A methionine on one of the helices marks this site on a Mur ligase C-terminal domain-containing protein from Pseudomonadota. A glycine and an alanine lie just before it, and a glutamate and an arginine follow. The binder is a nanobody of 116 residues. All structures and binding effects described here are computed, and only experiment could confirm them.

Target: MTFVNDSKATNVDAAARSLALFPRVRWIVGGQLKDDGISALQSSLDPVVKAYAIGAQAMEVVRDLKGVEVEVCSDMATAVRSAAKESEPGDTVLLAPAAASFDAYGSFEERGEDFVAEVRKATR

Starting nanobody: QVQLQESGGGLVQAGGSLRLSCVASGRTGSFYFTVWFRQAPGKERKFVAAIRDDDTLYAESVKGRFTISRDNAKNTVHLQMNSLKPEDTAVYYCHSQFRGDKDYYWGKGTQVTVSS

Co-folded model of the target and the binder:
Amino acid sequence: MTFVNDSKATNVDAAARSLALFPRVRWIVGGQLKDDGISALQSSLDPVVKAYAIGAQAMEVVRDLKGVEVEVCSDMATAVRSAAKESEPGDTVLLAPAAASFDAYGSFEERGEDFVAEVRKATR
Amino acid sequence: QVQLQESGGGLVQAGGSLRLSCVASGRTGSFYFTVWFRQAPGKERKFVAAIRDDDTLYAESVKGRFTISRDNAKNTVHLQMNSLKPEDTAVYYCHSQFRGDKDYYWGKGTQVTVSS
Repeated sequence: MTFVNDSKATNVDAAARSLALFPRVRWIVGGQLKDDGISALQSSLDPVVKAYAIGAQAMEVVRDLKGVEVEVCSDMATAVRSAAKESEPGDTVLLAPAAASFDAYGSFEERGEDFVAEVRKATR
Repeated sequence: QVQLQESGGGLVQAGGSLRLSCVASGRTGSFYFTVWFRQAPGKERKFVAAIRDDDTLYAESVKGRFTISRDNAKNTVHLQMNSLKPEDTAVYYCHSQFRGDKDYYWGKGTQVTVSS
């Protein structure tokens, strides 16, 4: 399994491009909601095996996106641990939040660093 | 310093009810986003219910039995738990963000035990 940090994907268009790069994605999504919401990503979900939603955006991921299994996670640690535990060969665990990071982090770089740290813990 | 405190847990027989409260203290704005999670012994913390402003979301296992609500005047979020089952036994935690605050806060948890 592969882990991809795209914490700089702070809007739906950026997240859509990132999702399109991989054939089987375990998608970590969430943060501070942008104006357009999450439903614009509905046409980008073909590669998504499961979404792991954190923060306030979790409600919209569950409510608005169809045809994808969603787990509401309390934090990055839980999302990464669950995604790693459930991964199969060929899966990509992708952080592409589609949202600003400022509710939990000072920057998208800090969010990405937290993801990497949790990946190290989960794959040790 | 902001603190969250859960209360209302306890021992109850199956079929009974409990009402949990999550009270904020310190200098806060109103509740914006609150999630109840629960953790059974030896298990991971699991989603129960969420409220953001007036929108609510429930885990499938609790729909129709649990109701989350917010009382901004008392700076409190509640979880009404009806028709309790032994599998609802867990420590219940609130996890909240306040309007105008970027941080999320955890409560200390309250034990709910449902006997058969």

Numbering is sequential along each chain and follows no antibody scheme. At the start, binder F33 in CDR1 and R52 and L57 in CDR2 surround that methionine, target M59. Binder D55 forms a salt bridge with target R63, and the framework rests against target V72 and S74. Each step alters the template, meaning the best design so far.

Assuming the binder acquires Y to P at position 32 and F to W at position 33, the predicted complex is far less stable. In the template, Y32 grazes target A56, while F33 lies against target G55, A56 and M59. The variant has no reliable pose. Proline may distort CDR1, or tryptophan may be too bulky, but the two effects cannot be separated.

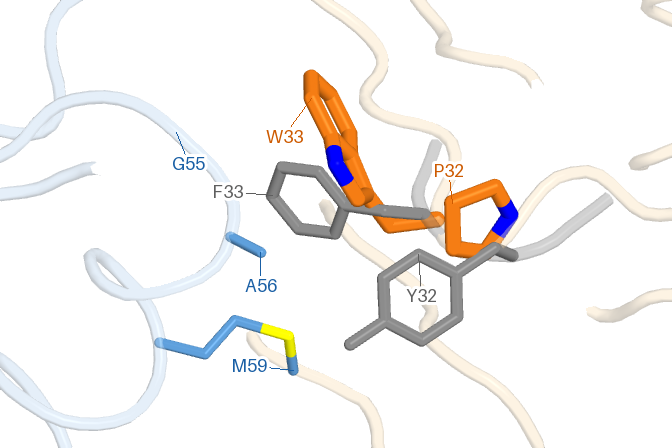
Y to P at position 32 and F to W at position 33, overlaid on the template pose near target G55, A56 and M59, with old side chains gray, new ones orange and target residues blue. The close-ups each come from a single predicted structure, whose polar contacts are dashed; a bond that most other predictions lack is treated as absent in the text.

Under L to I at position 57, predicted affinity moves upward. This CDR2 side chain keeps its contacts with target M59 and V62 and now also reaches R63. Both residues are hydrophobic and equal in size, so the earlier branch of isoleucine probably fits the helix face better. I57 enters the template.

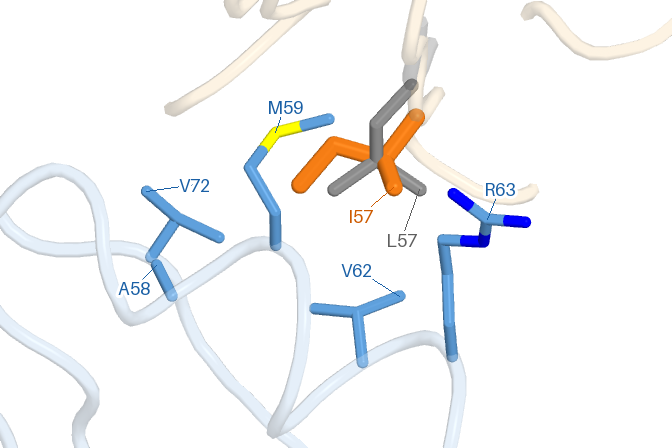
L to I at position 57, beside target M59, V62 and R63.

One would expect the variant with R to Y at position 52 to bind much more weakly than the template. R52 hydrogen-bonds to the backbone of target A56, lies along M59 and forms a salt bridge with E60. Tyrosine cannot supply the charge, which may be why no dependable pose emerges.

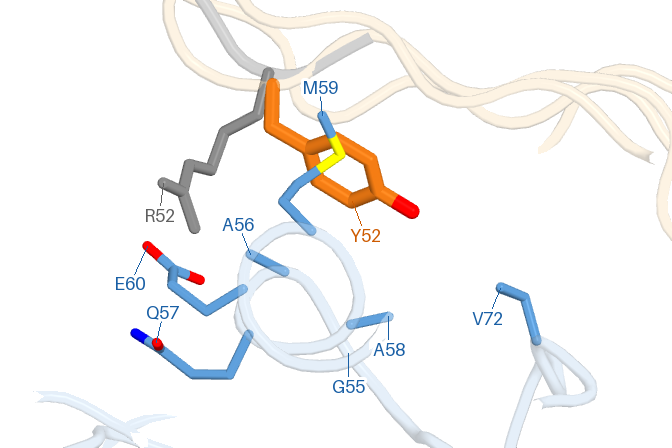
R to Y at position 52, overlaid on the template pose near target A56, M59 and E60.

With F to R at position 33 and I to V at position 57, the modelled complex is far less stable, and its pose is uncertain. The first substitution puts a charge where a ring covered target G55, A56 and M59. The second shortens the side chain that touched target M59, V62 and R63. Either could weaken the nonpolar packing.

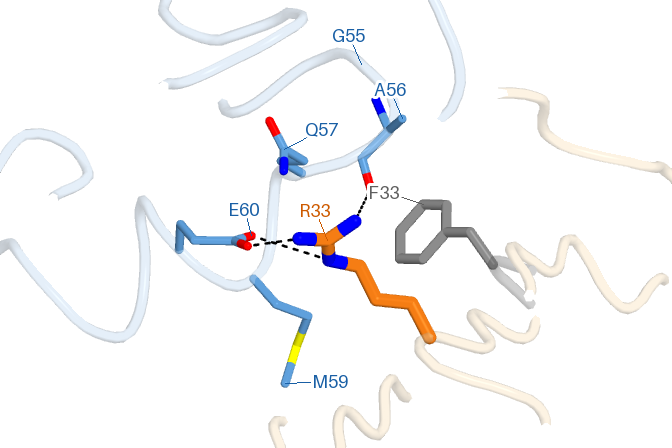
F to R at position 33, near target G55, A56 and M59.

Under A to M at position 50 and R to W at position 52, computed affinity drops sharply. Binder A50, in CDR2, only brushes target M59, and methionine demands more room there. Tryptophan meanwhile gives up the salt bridge to target E60. With no trustworthy pose, the loss cannot be assigned to either substitution.

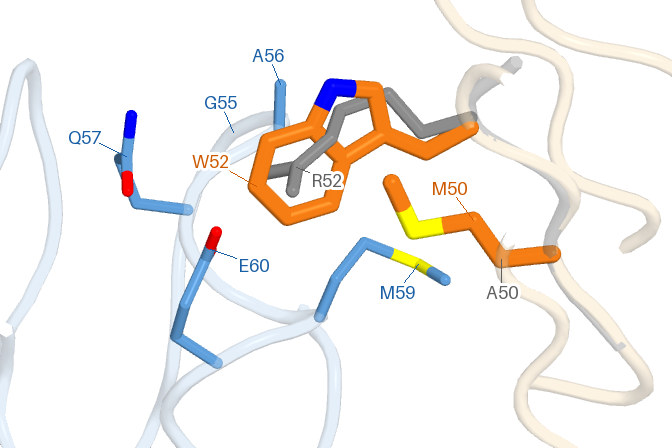
A to M at position 50 and R to W at position 52, overlaid on the template pose near target A56, M59 and E60.

The variant with R to G at position 52 is expected to bind much more weakly. Glycine has no side chain to reach target A56, M59 or E60, and the binder finds no settled placement. Since removing the side chain fares as badly as installing tyrosine, the likely cause is the loss of arginine's interactions more than crowding.

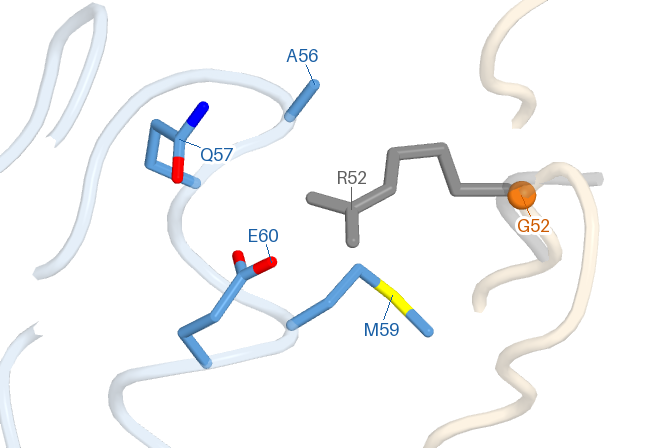
R to G at position 52, overlaid on the template pose near target A56, M59 and E60.

Assuming the binder takes Y to W at position 32 and F to Y at position 33, the predicted complex is more stable. W32 rests on target A56, as the tyrosine did. Y33 keeps a ring against target G55 and A56 and adds a hydrogen bond to the G55 backbone. It no longer packs against target M59, which binder D55 now touches. The new bond is a plausible source of the gain, since glycine leaves its backbone accessible, though neither substitution is tested alone. Both are carried forward.

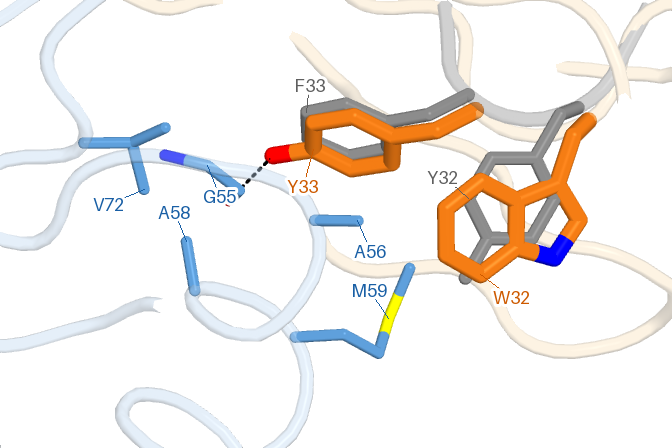
Y to W at position 32 and F to Y at position 33, beside target G55, A56 and M59.

Under R to K at position 52, predicted affinity moves downward. Lysine retains the packing against target M59 and the salt bridge with E60, and it avoids arginine's close approach to the like-charged target R63. However, the hydrogen bond to the target A56 backbone disappears. Charge seems to preserve the pose, while arginine's broad guanidinium group can serve two partners at once.

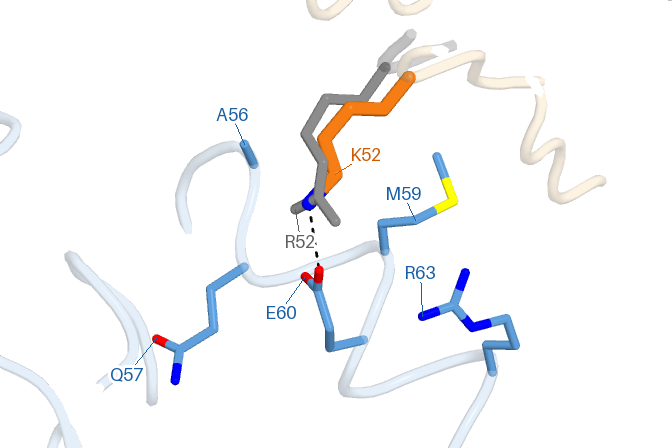
R to K at position 52, beside target A56, M59, E60 and R63.

One would expect Y to E at position 33 to make binding far weaker. The template's ring covers target G55 and A56 and bonds to the G55 backbone. Glutamate offers no ring and brings a charge to a largely nonpolar patch, which may explain why the variant cannot be placed reliably.

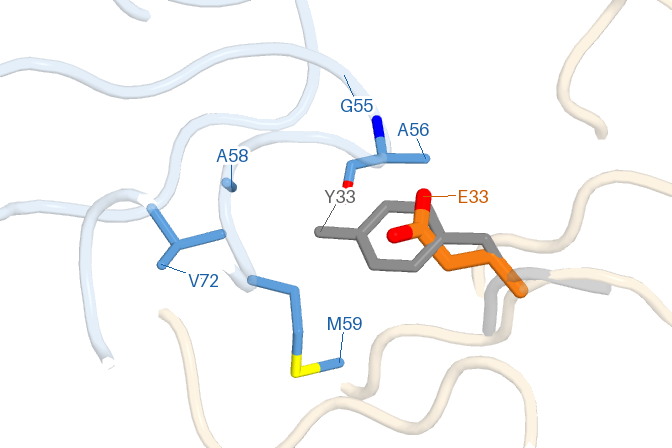
Y to E at position 33, overlaid on the template pose near target G55, A56 and M59.

Given Y to S at position 33 and I to L at position 57, the computed complex is much less stable and has no convincing pose. Serine keeps a hydroxyl but is probably too short to replace tyrosine against target G55 and A56. Leucine already sat against target M59 and V62 in the starting design, so suspicion falls mainly on the serine.

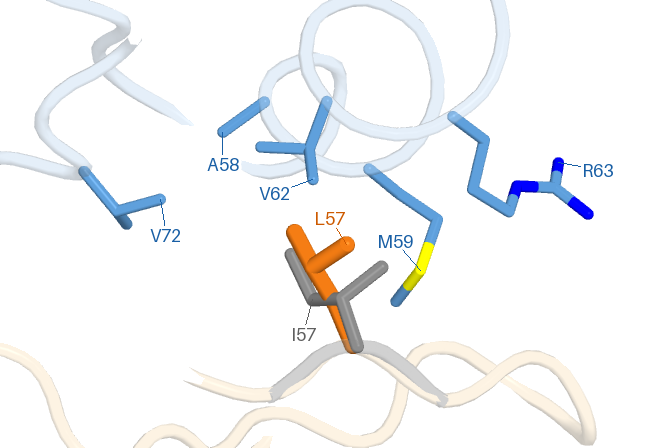
I to L at position 57, overlaid on the template pose near target M59, V62 and R63.

Under Y to H at position 33 and Y to R at position 104, modelled affinity falls steeply. Two hydrogen bonds to the target backbone are at stake, from Y33 to G55 and from Y104, in CDR3, to A56. Histidine has a shorter reach, and arginine replaces a ring with a flexible cation. The pose is unresolved, as is each substitution's share of the loss.

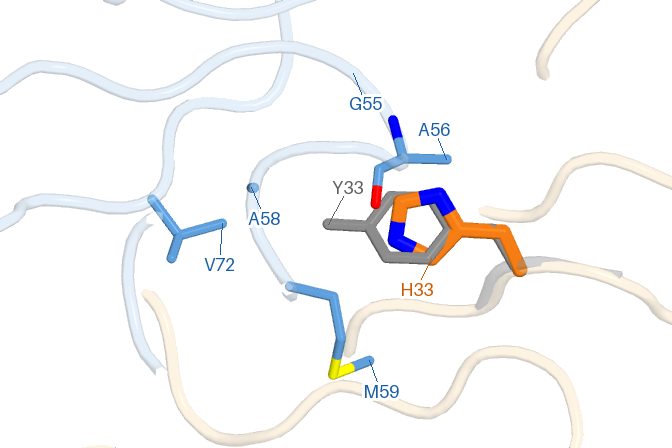
Y to H at position 33, overlaid on the template pose near target G55 and A56.

The variant with Y to K at position 33 is predicted to bind far more weakly. Lysine can donate hydrogen bonds but has no flat face to lay on target G55 and A56, and no firm pose results. Both charge signs now fare poorly here, which suggests the patch prefers a neutral ring.

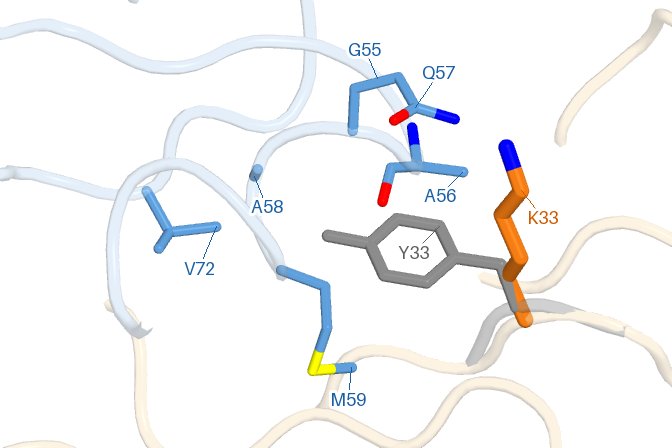
Y to K at position 33, overlaid on the template pose near target G55, A56 and M59.

Assuming the binder acquires A to L at position 50, the predicted complex is far less stable. A pose survives, with leucine just brushing target A58 and M59 where alanine brushed M59 alone. These contacts do not explain so large a loss. The extra bulk may disturb neighbouring binder side chains.

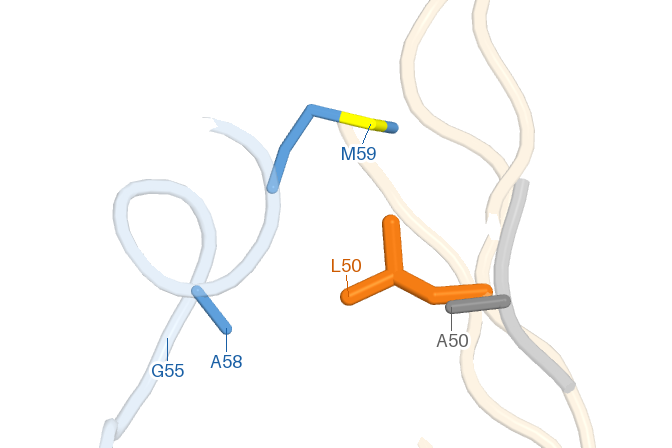
A to L at position 50, beside target G55, A58 and M59.

Under W to Y at position 32 and Q to L at position 97, computed affinity moves upward. The restored Y32 still rests on target A56 and now hydrogen-bonds to the backbone of target Q32. In CDR3, Q97 only skimmed target A56 and D103, whereas L97 packs against target Q32. Binder R52 also gains contact with target K34. A better hold on this target loop probably accounts for the gain, though the credit cannot be divided. Both substitutions join the template.

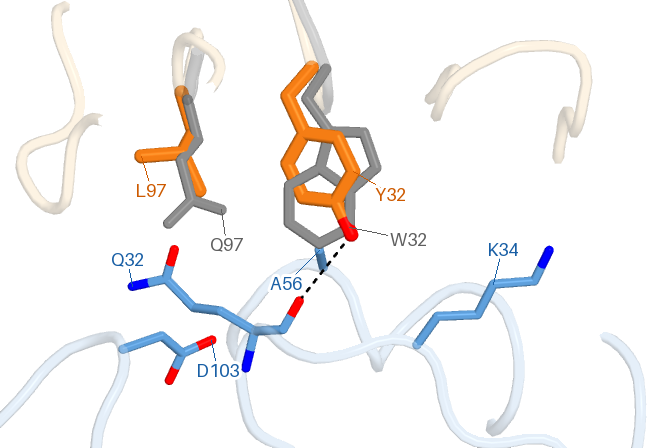
W to Y at position 32 and Q to L at position 97, beside target Q32, K34, A56 and D103.

One would expect Y to D at position 32 with I to L at position 57 to bind much more weakly than the template. Aspartate removes the ring on target A56 and is probably too short to reach the target Q32 backbone. Leucine undoes the earlier gain against target M59, V62 and R63. The pose is doubtful, and both may contribute.

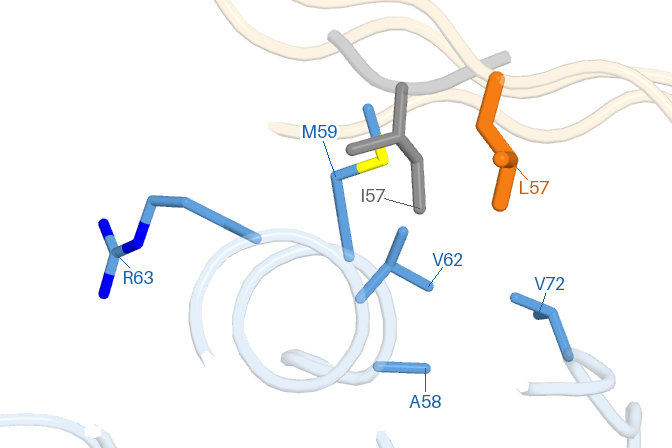
I to L at position 57, near target M59, V62 and R63.

With A to W at position 50 and Y to Q at position 104, the modelled complex is far less stable. Tryptophan adds great bulk beside target M59, where even leucine is unfavorable. Glutamine removes a ring that in this template leans on target Q32. No reliable pose is available to distinguish these effects.

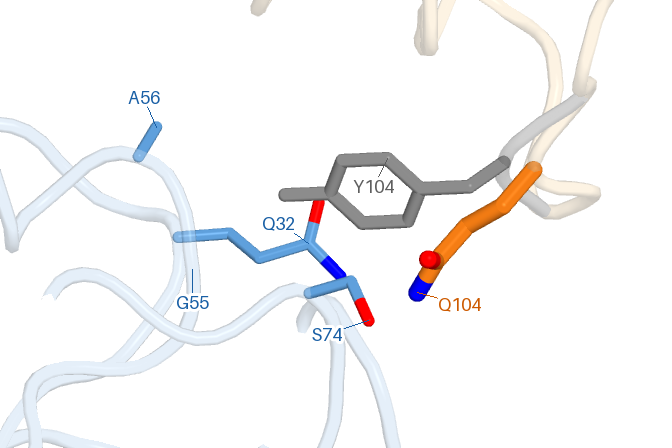
Y to Q at position 104, overlaid on the template pose near target Q32, G55 and A56.

Under Y to K at position 33, now on the updated template, predicted affinity again drops sharply. The added contacts around target Q32 apparently cannot make up for losing tyrosine's packing on target G55 and A56 and its backbone bond. The placement is again uncertain.

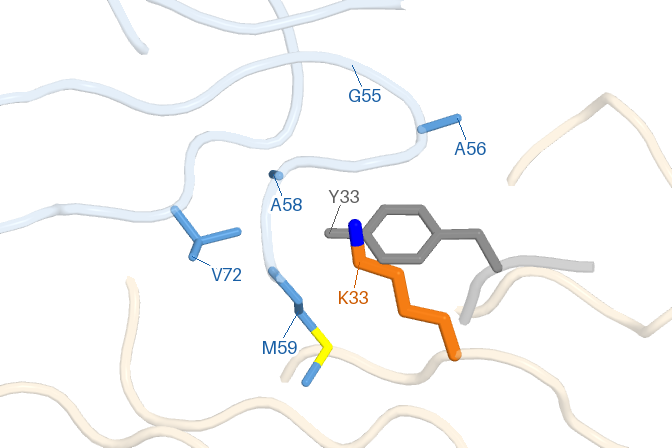
Y to K at position 33, near target G55, A56 and M59.

The variant with Y to H at position 33 and Y to W at position 104 is expected to bind far more weakly. Both positions stay aromatic, but histidine may fall short of the target G55 backbone, and tryptophan needs more space beside target Q32. Neither variant containing H33 has a dependable pose, though both also alter position 104.

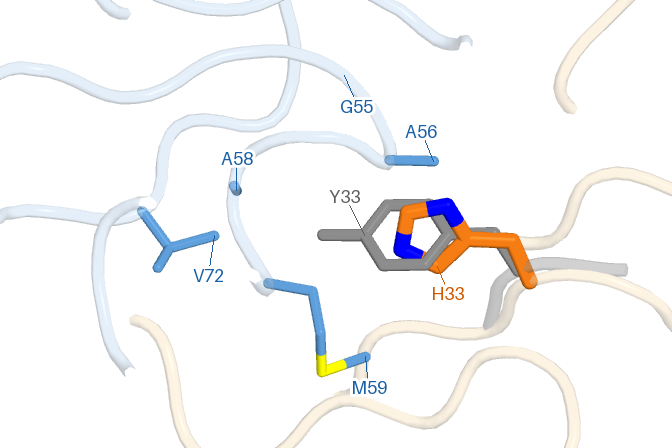
Y to H at position 33, overlaid on the template pose near target G55 and A56.

Assuming the binder takes R to L at position 52 and K to N at position 102, the computed complex is much less stable and lacks a credible pose. Leucine might still touch target M59 but cannot bond to A56 or E60. Binder K102, in CDR3, only grazes target Q32 and D103, so losing the arginine is the likelier cause.

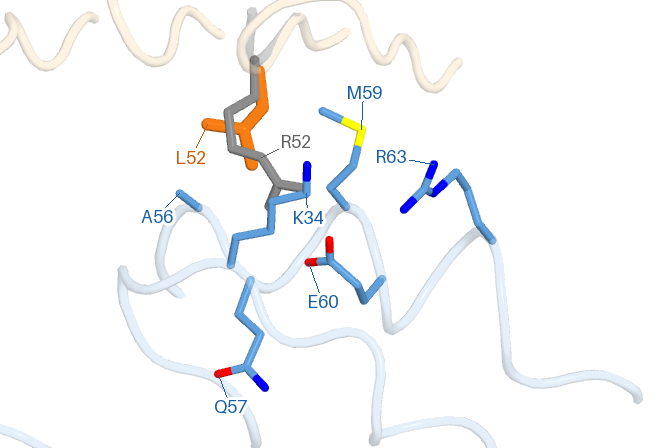
R to L at position 52, overlaid on the template pose near target K34, A56, M59 and E60.

The best design overall differs from the start by F to Y at position 33, L to I at position 57 and Q to L at position 97. Its predicted binding is far better, and its interface is modelled with confidence.

Final nanobody: QVQLQESGGGLVQAGGSLRLSCVASGRTGSFYYTVWFRQAPGKERKFVAAIRDDDTIYAESVKGRFTISRDNAKNTVHLQMNSLKPEDTAVYYCHSLFRGDKDYYWGKGTQVTVSS

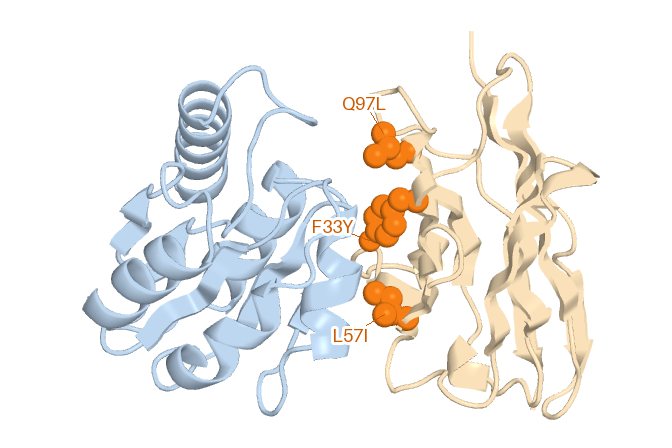
The whole final complex, with the target pale blue, the binder pale orange and the side chains that differ from the start as orange spheres.

For this target, the predictions favor a binder that surrounds M59 and hydrogen-bonds to the nearby backbone. Binder position 52 is best as arginine, which links target A56 and E60, and position 33 as tyrosine, which covers target G55 and A56. Isoleucine at position 57 suits target M59 and V62. Tyrosines at positions 32 and 104, with leucine at 97, gather around target Q32, although their individual contributions are not isolated.

Other binder contacts persist or appear without being tested by substitution. D55 and E44 form salt bridges with target R63 and R81, while F37, F47, H95 and W106 cover the target stretch from V72 to S74. The predictions argue against uncharged residues at position 52, charged or small residues at position 33, and added bulk in place of alanine at position 50.